# Changes to a helical minibinder against a bacterial thioesterase domain-containing protein

The target, a bacterial thioesterase domain-containing protein: MNDTSVPEGFKPIKRLAAFMEMLGPIYVKTVGKSHIVALRIDEKHLNIAGIAHGGMLVTLADSALGINLSYHDEPPRRLVTVNLSTDFLQPAKLGDWIEAHVTVQRMGIHLAFASCNLMCGTKHVLRASGVFAVLQAGSTIPSKERFDG

The starting binder, a minibinder of 93 residues: MTVEEMIDEASAVFEEILARRRREEGSSPAAEKFLREVFQDVADEFRDQAGSPRAQEKLRQALAEVKALLAAGENDPREVLRALLRGAQEGMR

A model of the two together, with the target as the first chain:
Amino acid sequence: MNDTSVPEGFKPIKRLAAFMEMLGPIYVKTVGKSHIVALRIDEKHLNIAGIAHGGMLVTLADSALGINLSYHDEPPRRLVTVNLSTDFLQPAKLGDWIEAHVTVQRMGIHLAFASCNLMCGTKHVLRASGVFAVLQAGSTIPSKERFDG
Amino acid sequence: MTVEEMIDEASAVFEEILARRRREEGSSPAAEKFLREVFQDVADEFRDQAGSPRAQEKLRQALAEVKALLAAGENDPREVLRALLRGAQEGMR
Repeated sequence: MNDTSVPEGFKPIKRLAAFMEMLGPIYVKTVGKSHIVALRIDEKHLNIAGIAHGGMLVTLADSALGINLSYHDEPPRRLVTVNLSTDFLQPAKLGDWIEAHVTVQRMGIHLAFASCNLMCGTKHVLRASGVFAVLQAGSTIPSKERFDG
Repeated sequence: MTVEEMIDEASAVFEEILARRRREEGSSPAAEKFLREVFQDVADEFRDQAGSPRAQEKLRQALAEVKALLAAGENDPREVLRALLRGAQEGMR
């Protein structure tokens, strides 16, 4: 690994599902109401060409969208992905620190809308837009399951 | 045509397809309420995008698509919602 440093303010996410654990460690930095989700590209994230696997980048974007939408309001809401559209803009390489920056467009009654940019410094790696279904009443995230403990 | 006028026309198409569904296959008030709330979510997203020429064009295209569904005898309001949702998502890009 070329760089193991974690930028200031980022903390590892404590409650990752098994799939995300395989991609981890995954970090979050909360700034106001925004949750910047990040990881460092490691050898396990690379495709055969030696750059970050596109599907892994899409997974990071989907997770960042879900976290920001779920925690947009109190209590946090459970969501499921309905549609995810992505544009791959520039490659990410071994050692790159990738940050997912989300903009919440709207939290509706049943649908939520958001966009996401994956950035390495000023390098714009991926752009995504997502539509999520907001699960019904009683589908809130209890304190013990929250990503931040 | 303004975004609000296009939303009003899309609403009229949606309601007509709901009524067709009710006549041809039945529906419950709860199912119709859910579908209207989904329509409201998509309409509100288009309103949020109203300042974007791209979003206006995507709404216009979606409106044409849902009018064609009505003309073709469509009775599933979810097809109207799918077309509108595609337009709203493309308008975010």

The site on the target is a patch of β-strands with an adjoining loop, Gly108–Ile109–His110. The strands present hydrophobic side chains (Val82, Leu111, Phe113, Val131) among polar and charged ones (Asn83, Ser85, Asp87, Gln105, Arg106, Arg127, Ser129). Helix 2 of the binder runs past the loop and Arg106, while helix 4 lies across the strands.

All structures and outcomes described here are computed predictions, and none comes from an experiment. Each mutant is made from, and compared with, the best design so far, called the template.

## D41N/D44S/R93A

In helix 2 of the binder, Asp41 packs against the target's Gly108, Ile109 and Leu111 and hydrogen-bonds to the backbone of Ile109, His110 and Leu111. Binder Asp44 forms a salt bridge with target Arg106, and the binder's terminal Arg93 forms one with target Asp87.

Under D41N/D44S/R93A, predicted affinity falls sharply. The mutant has no reliable pose, so its contacts cannot be read. A carboxylate is well suited to a run of backbone NH groups, and Asn41 may be a poorer partner, but this mutant cannot separate that effect from the other changes.

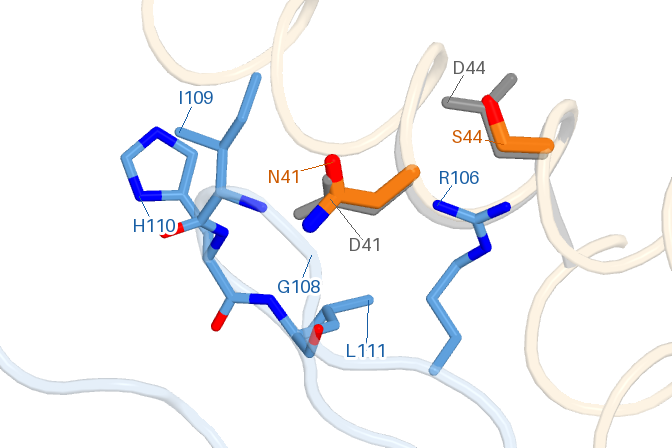
D41N and D44S laid onto the template's pose, with old side chains in gray, new ones in orange, and target Arg106 and Gly108 to Leu111 in blue. In every panel, a dashed line is a polar contact in that particular model; the discussion ignores those that don't recur across predictions.

## E37I

Binder Glu37, a turn earlier in helix 2, packs against the target's Ile109 and hydrogen-bonds to His110.

This single change greatly lowers predicted affinity, and the binder can no longer be placed with confidence. Isoleucine offers a greasy surface but no side-chain hydrogen bond, which suggests that the loop needs a polar partner here.

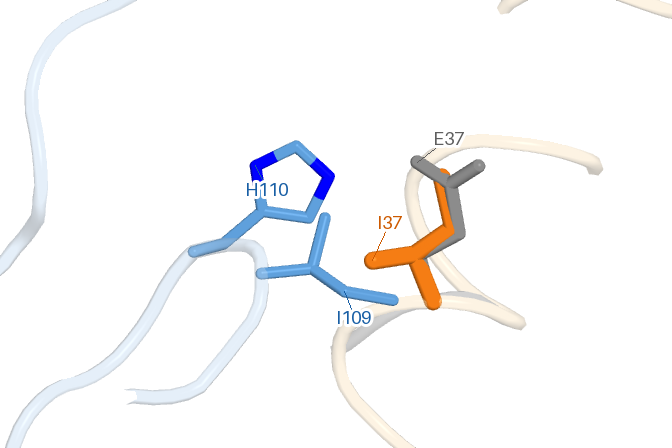
E37I laid onto the template's pose, beside target Ile109 and His110.

## R93A

Besides its salt bridge with target Asp87, binder Arg93 hydrogen-bonds to the target's Ser85 and lies near the like charge of Arg127.

Applied alone, R93A is predicted to be about neutral for binding, and the template is kept. Ala93 makes no lasting contact, and binder Gln89 loses its hydrogen bond to target Asn83. Polar bonds at a chain end may be worth little, or relief of repulsion from Arg127 may offset their loss.

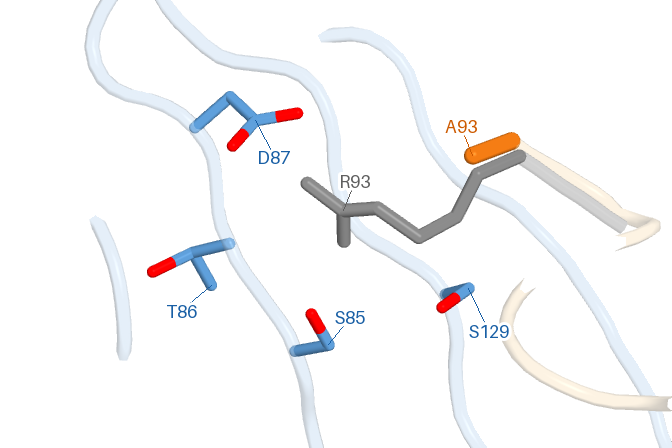
R93A near target Ser85, Thr86, Asp87 and Ser129.

## V38N

Val38, in the binder's helix 2, packs against the target's His110 and Leu111.

The binder with V38N is a weaker predicted hit than the template. Asn38 still meets His110 but not Leu111, and binder Glu45 loses its hydrogen bond to target Gln105. An amide is probably a poor substitute for valine's methyl groups beside a leucine.

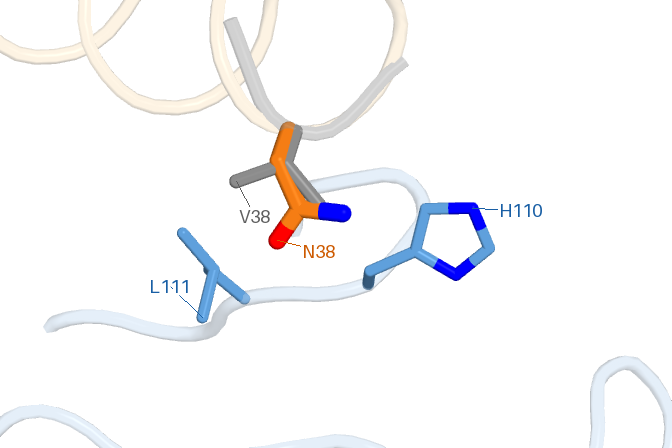
V38N beside target His110 and Leu111.

## V42A/D44Q/L85A

Binder Val42, in helix 2, only grazes the target's Leu111 and Phe113, while Leu85, in helix 4, packs against both and against Val131. Binder Asp44 pairs with target Arg106.

This mutant is predicted to underperform the template by a wide margin. Ala42 and Ala85 only brush Leu111 and Phe113, and Gln44 touches Arg106 without a salt bridge. Some new packing appears elsewhere, including binder Ala88 on Phe113. Uncovering the hydrophobic patch is a plausible cause, although no change is isolated.

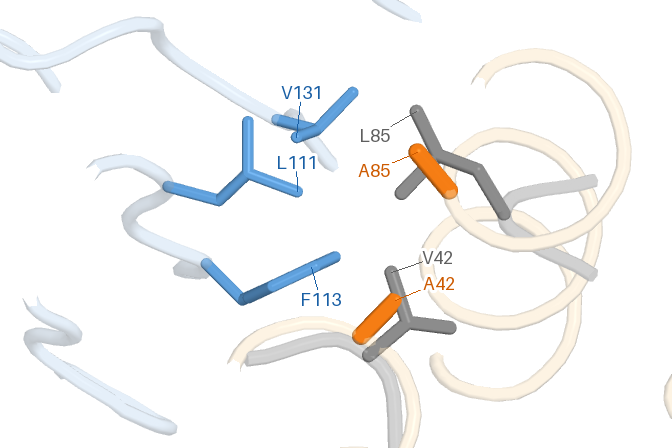
L85A and V42A over target Leu111, Phe113 and Val131.

## D44E/D48M/M92L

Binder Asp44 and Asp48, in helix 2, both form salt bridges with the target's Arg106. Met92, in helix 4, packs against the target's Gln105, Phe113 and Ser129.

Under D44E/D48M/M92L, predicted affinity moves downward. Glu44 only packs against Arg106 and Met48 hardly reaches it, though binder Asp41 picks up a salt bridge to it. Leu92 trades Phe113 for the target's Ala114. Either the altered charge pairing or the lost aromatic contact could be responsible.

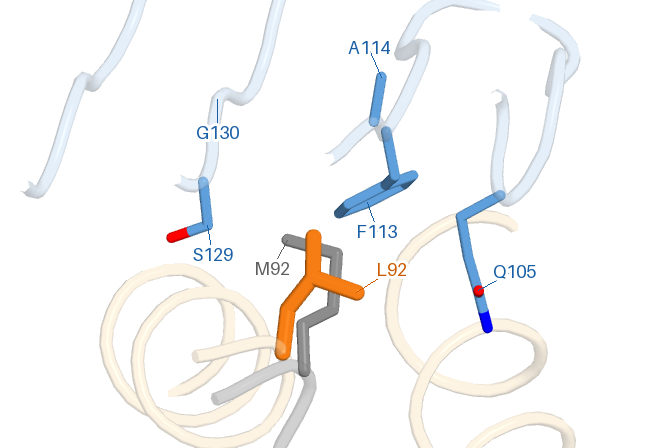
M92L among target Gln105, Phe113, Ala114 and Ser129.

## D44N

This change replaces the carboxylate of binder Asp44, paired with target Arg106, with an amide of similar size.

D44N leaves predicted affinity about where it was, and the template stays. Asn44 packs against Arg106 without the salt bridge. That bridge seems dispensable, perhaps because binder Asp48 can serve the same arginine. Since R93A is also tolerated alone, suspicion in the first mutant falls mainly on D41N.

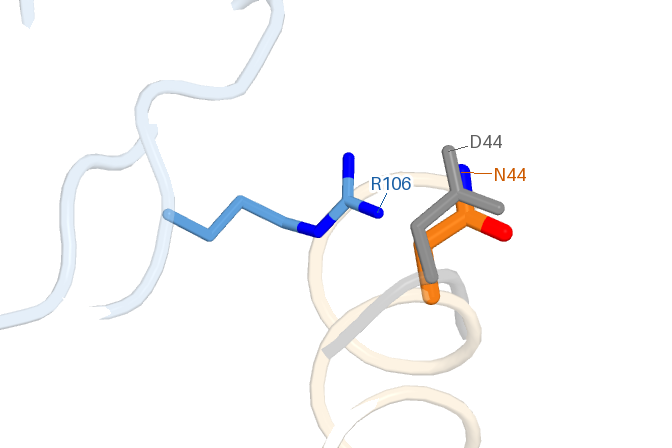
D44N beside target Arg106.

## V38M/D41T/M92Y

Binder Val38 rests on the target's His110 and Leu111, Asp41 grips the backbone from Ile109 to Leu111, and Met92 lies on Gln105, Phe113 and Ser129.

Together these changes are predicted to be highly detrimental to binding, and no dependable pose emerges. Threonine's hydroxyl is unlikely to reproduce the carboxylate's hydrogen bonds, but the larger side chains at 38 and 92 may also crowd the interface.

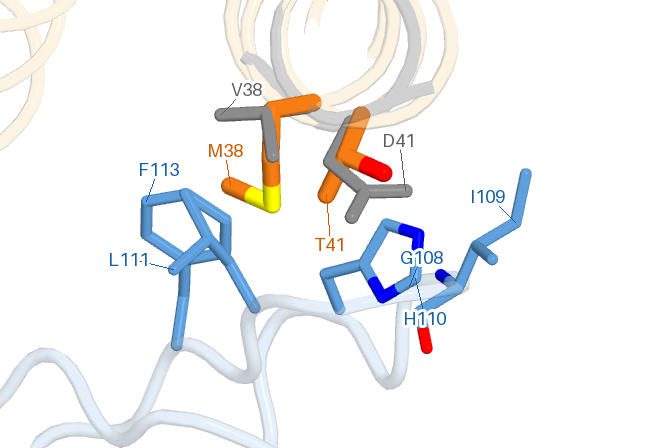
D41T and V38M laid onto the template's pose, near target Gly108 to Leu111 and Phe113.

## E45D

Binder Glu45, in helix 2, hydrogen-bonds to the target's Gln105 and packs against Phe113. Aspartate keeps the charge with one methylene fewer.

E45D gives a weaker predicted hit than the template. Asp45 keeps both interactions, so the contacts do not explain the loss. Aspartate's lower helix propensity is one possible reason.

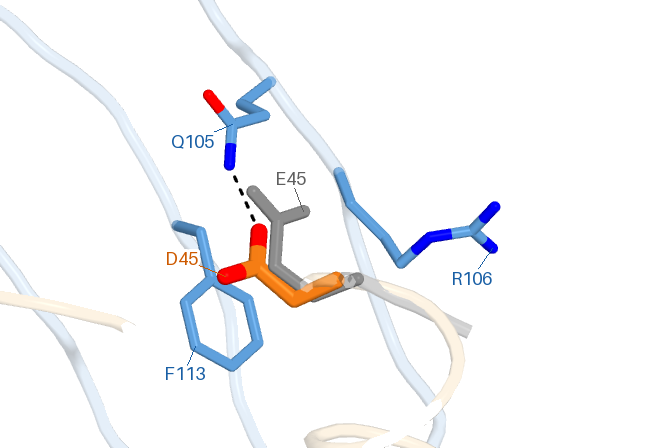
E45D near target Gln105, Arg106 and Phe113.

## Q89A

Gln89, in the binder's helix 4, packs against the target's Asn83 and Val131 and hydrogen-bonds to Asn83 and the backbone of Ser129.

The binder with Q89A is predicted to outbind the template and takes its place. Ala89 gives up those side-chain contacts and hydrogen-bonds to Ser129 through its own backbone. Binder Arg93 gains packing on target Ser85, while binder Leu85 leaves Phe113. A small, helix-favoring residue may let helix 4 sit more comfortably on the strands.

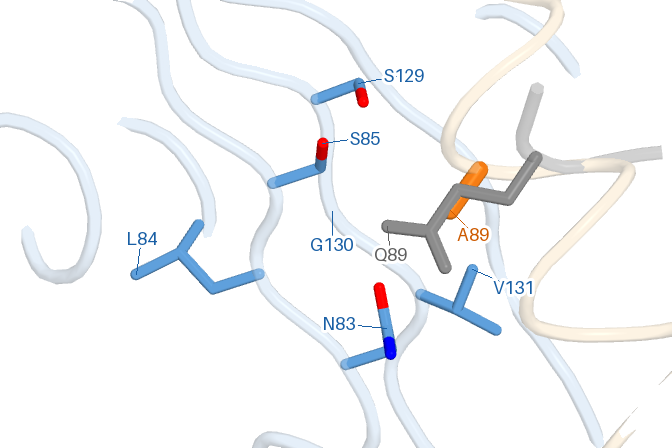
Q89A facing target Asn83, Ser85, Ser129 and Val131.

## R93S

In the new template, binder Arg93 packs against the target's Ser85 and Asp87, with a hydrogen bond to the former and a salt bridge to the latter.

Under R93S, predicted affinity scarcely moves, and the change is not carried forward. Ser93 only skims the target's Arg127 and Ser129. As with alanine, the result suggests that the arginine adds little overall.

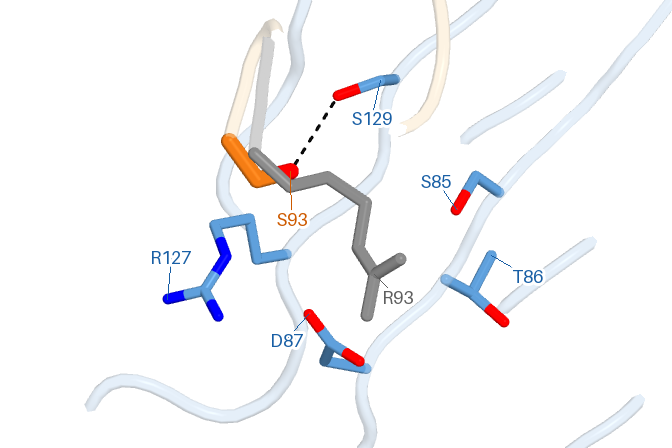
R93S near target Ser85, Asp87, Arg127 and Ser129.

## E45D/L85I/A89M

Binder Glu45 now packs against the target's Gln105 and Phe113, and Leu85 against Val82, Asn83, Leu111 and Val131. Binder Ala89 has its backbone hydrogen bond to Ser129.

The combination lowers predicted affinity. Asp45 hydrogen-bonds to Gln105 and stays on Phe113, and Ile85 keeps only Leu111 and Val131. Met89 spreads over the target's Asn83, Leu84, Ser85, Ser129 and Val131. Those added contacts do not rescue the mutant. E45D, already unfavorable alone, may explain the loss, and bulk at 89 may add to it.

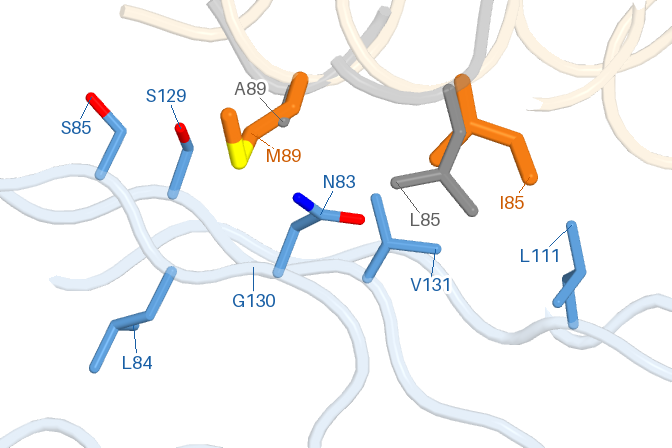
A89M and L85I near target Asn83, Ser85, Leu111, Ser129 and Val131.

## A30E/V42L/L70A

Binder Ala30, in helix 2, and Leu70, in helix 3, make no persistent contact with the target. Val42 sits just at the edge of the target's Leu111 and Phe113.

Applied to this binder, A30E/V42L/L70A is predicted to be beneficial, and the mutant becomes the template. Leu42 packs against both Leu111 and Phe113, while Glu30 and Ala70 stay clear of the target. The hydrogen bonds from binder Ala89 to Ser129 and from Arg93 to target Ser85 disappear. Fuller hydrophobic packing is the likeliest explanation, though the other changes could act through the binder's fold.

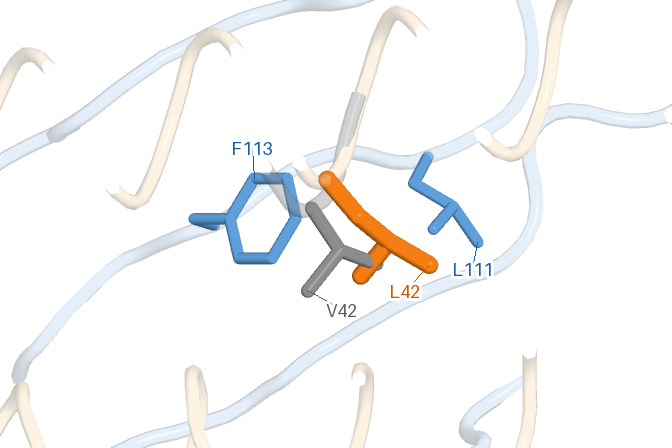
V42L beside target Leu111 and Phe113.

## D41Y/D48P/R93Y

Binder Asp41 still holds the target's loop backbone, while Asp48 and Arg93 form salt bridges with target Arg106 and Asp87, respectively.

This mutant is a far weaker predicted hit than the template, and its placement is uncertain. Tyrosine is probably too large for the niche at 41, and proline is likely to distort helix 2. Either could suffice.

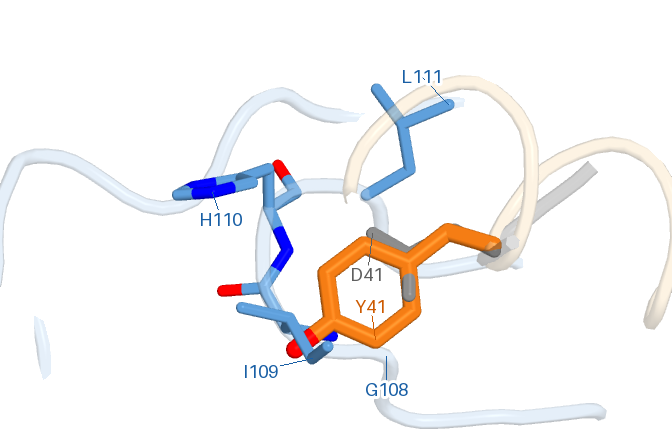
D41Y laid onto the template's pose, against target Gly108 to Leu111.

## L85I

In the current template, binder Leu85 packs against only Val82 and Val131 of the target. Isoleucine has the same volume but branches closer to the backbone.

The binder with L85I is predicted to outbind the template, and the change is carried forward. Ile85 adds contacts with the target's Asn83 and Leu111, and the hydrogen bonds from binder Ala89 and Arg93 return. Its shape appears to suit this surface better. The earlier mutant containing L85I had different residues at 42, 45 and 89, which shows how a combination can conceal a useful change.

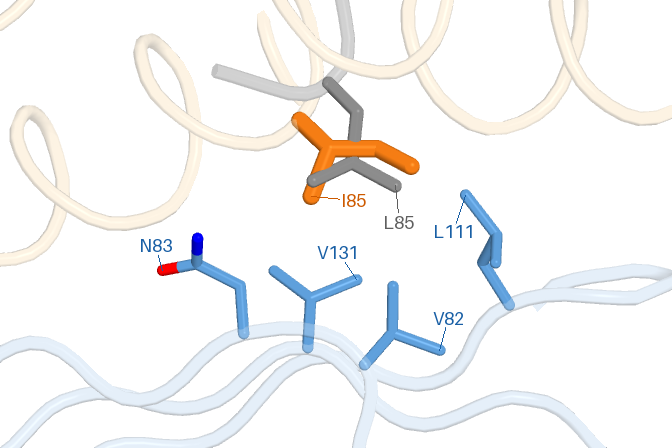
L85I among target Val82, Asn83, Leu111 and Val131.

## F34D/R86M/A89V

Binder Phe34, in helix 2, packs against the target's His110. In helix 4, Arg86 has only glancing contact with target Asn83, and Ala89 hydrogen-bonds to Ser129 through its backbone.

Under F34D/R86M/A89V, predicted affinity drops steeply. Asp34 hardly meets His110, and Met86 remains peripheral. Val89 packs against the target's Ser129, Gly130 and Val131 but loses the hydrogen bond, while binder Ile85 leaves Asn83 and Met92 leaves Ala114. The lost aromatic packing and a helix 4 nudged by valine are both plausible causes.

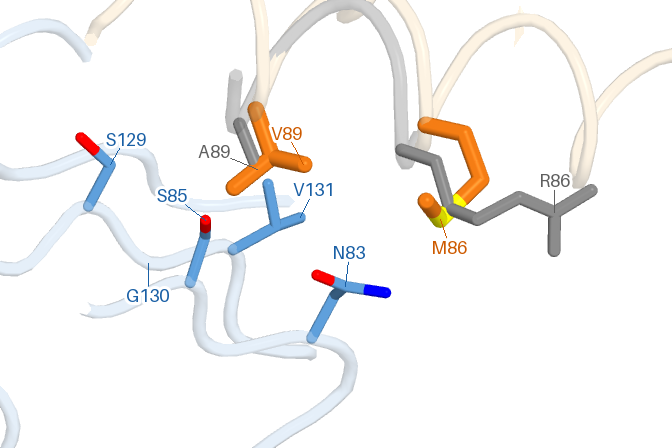
A89V and R86M near target Asn83, Ser129, Gly130 and Val131.

## E37S/A88K/E90P

Binder Glu37 contacts the target's Ile109 and His110. In helix 4, Ala88 lightly touches target Phe113, and Glu90 is at the fringe of target Ser85 and Ser129.

These changes greatly lower predicted affinity. Ser37 keeps the hydrogen bond to His110 but loses Ile109. Lys88 hydrogen-bonds to Gln105 and Ser129 and packs against Phe113 and Val131, while Pro90 meets Arg127 and Ser129. Binder Glu45 loses Gln105, Ile85 loses Leu111, and binder Arg54 comes near the like-charged Arg127. Lysine may intrude on the hydrophobic patch and proline may disrupt helix 4, but the causes cannot be separated.

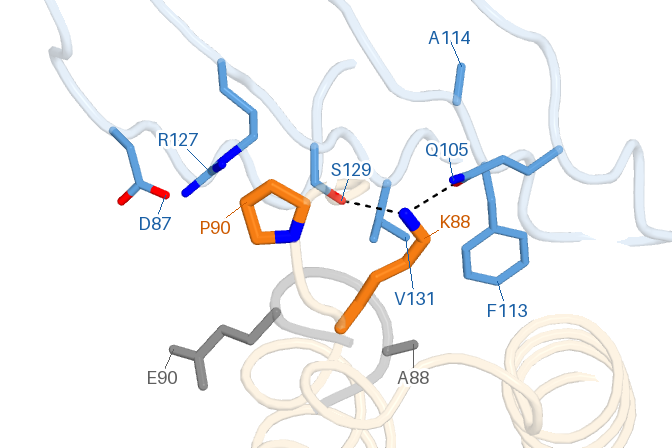
A88K and E90P near target Gln105, Phe113, Arg127, Ser129 and Val131.

## The design with A30E/V42L/L70A/L85I/Q89A

The best design carries these five changes. It is predicted to bind far better than the starting binder, and its interface is modelled with confidence.

Its sequence: MTVEEMIDEASAVFEEILARRRREEGSSPEAEKFLREVFQDLADEFRDQAGSPRAQEKLRQALAEVKALAAAGENDPREVLRALIRGAAEGMR

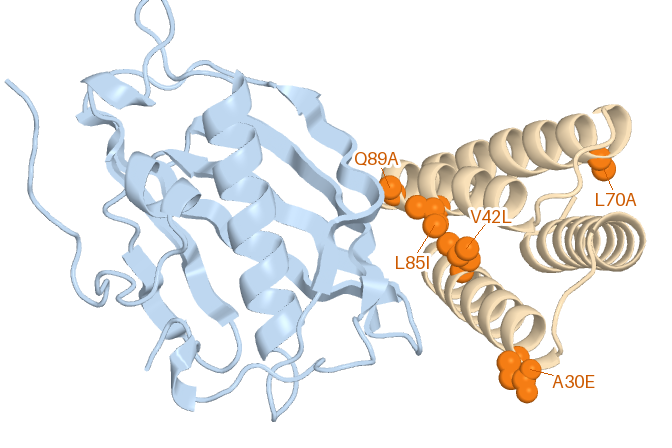
The final complex, with the target in pale blue, the binder in pale orange and the side chains that differ from the start as orange spheres.

## What this target wants from a binder

At the target's loop, the predictions favor Asp41 against the backbone, Glu37 reaching both Ile109 and His110, and nonpolar support from Val38 and probably Phe34. Every mutant that replaces Asp41 loses a reliable pose, although each carries other changes too.

Over the target's Leu111, Phe113 and Val131, they favor well-fitted hydrophobic side chains: Ile85, probably Leu42, and the retained Met92. Alanine is preferred to glutamine at binder position 89, and glutamate to aspartate at 45. The salt bridges of binder Asp44 and Arg93 each appear dispensable, while that of Asp48 is never tested alone.

The predictions argue against isoleucine at 37 and asparagine at 38. Less directly, they argue against small residues over the hydrophobic patch, bulk at 88 or 89, and proline within either binding helix.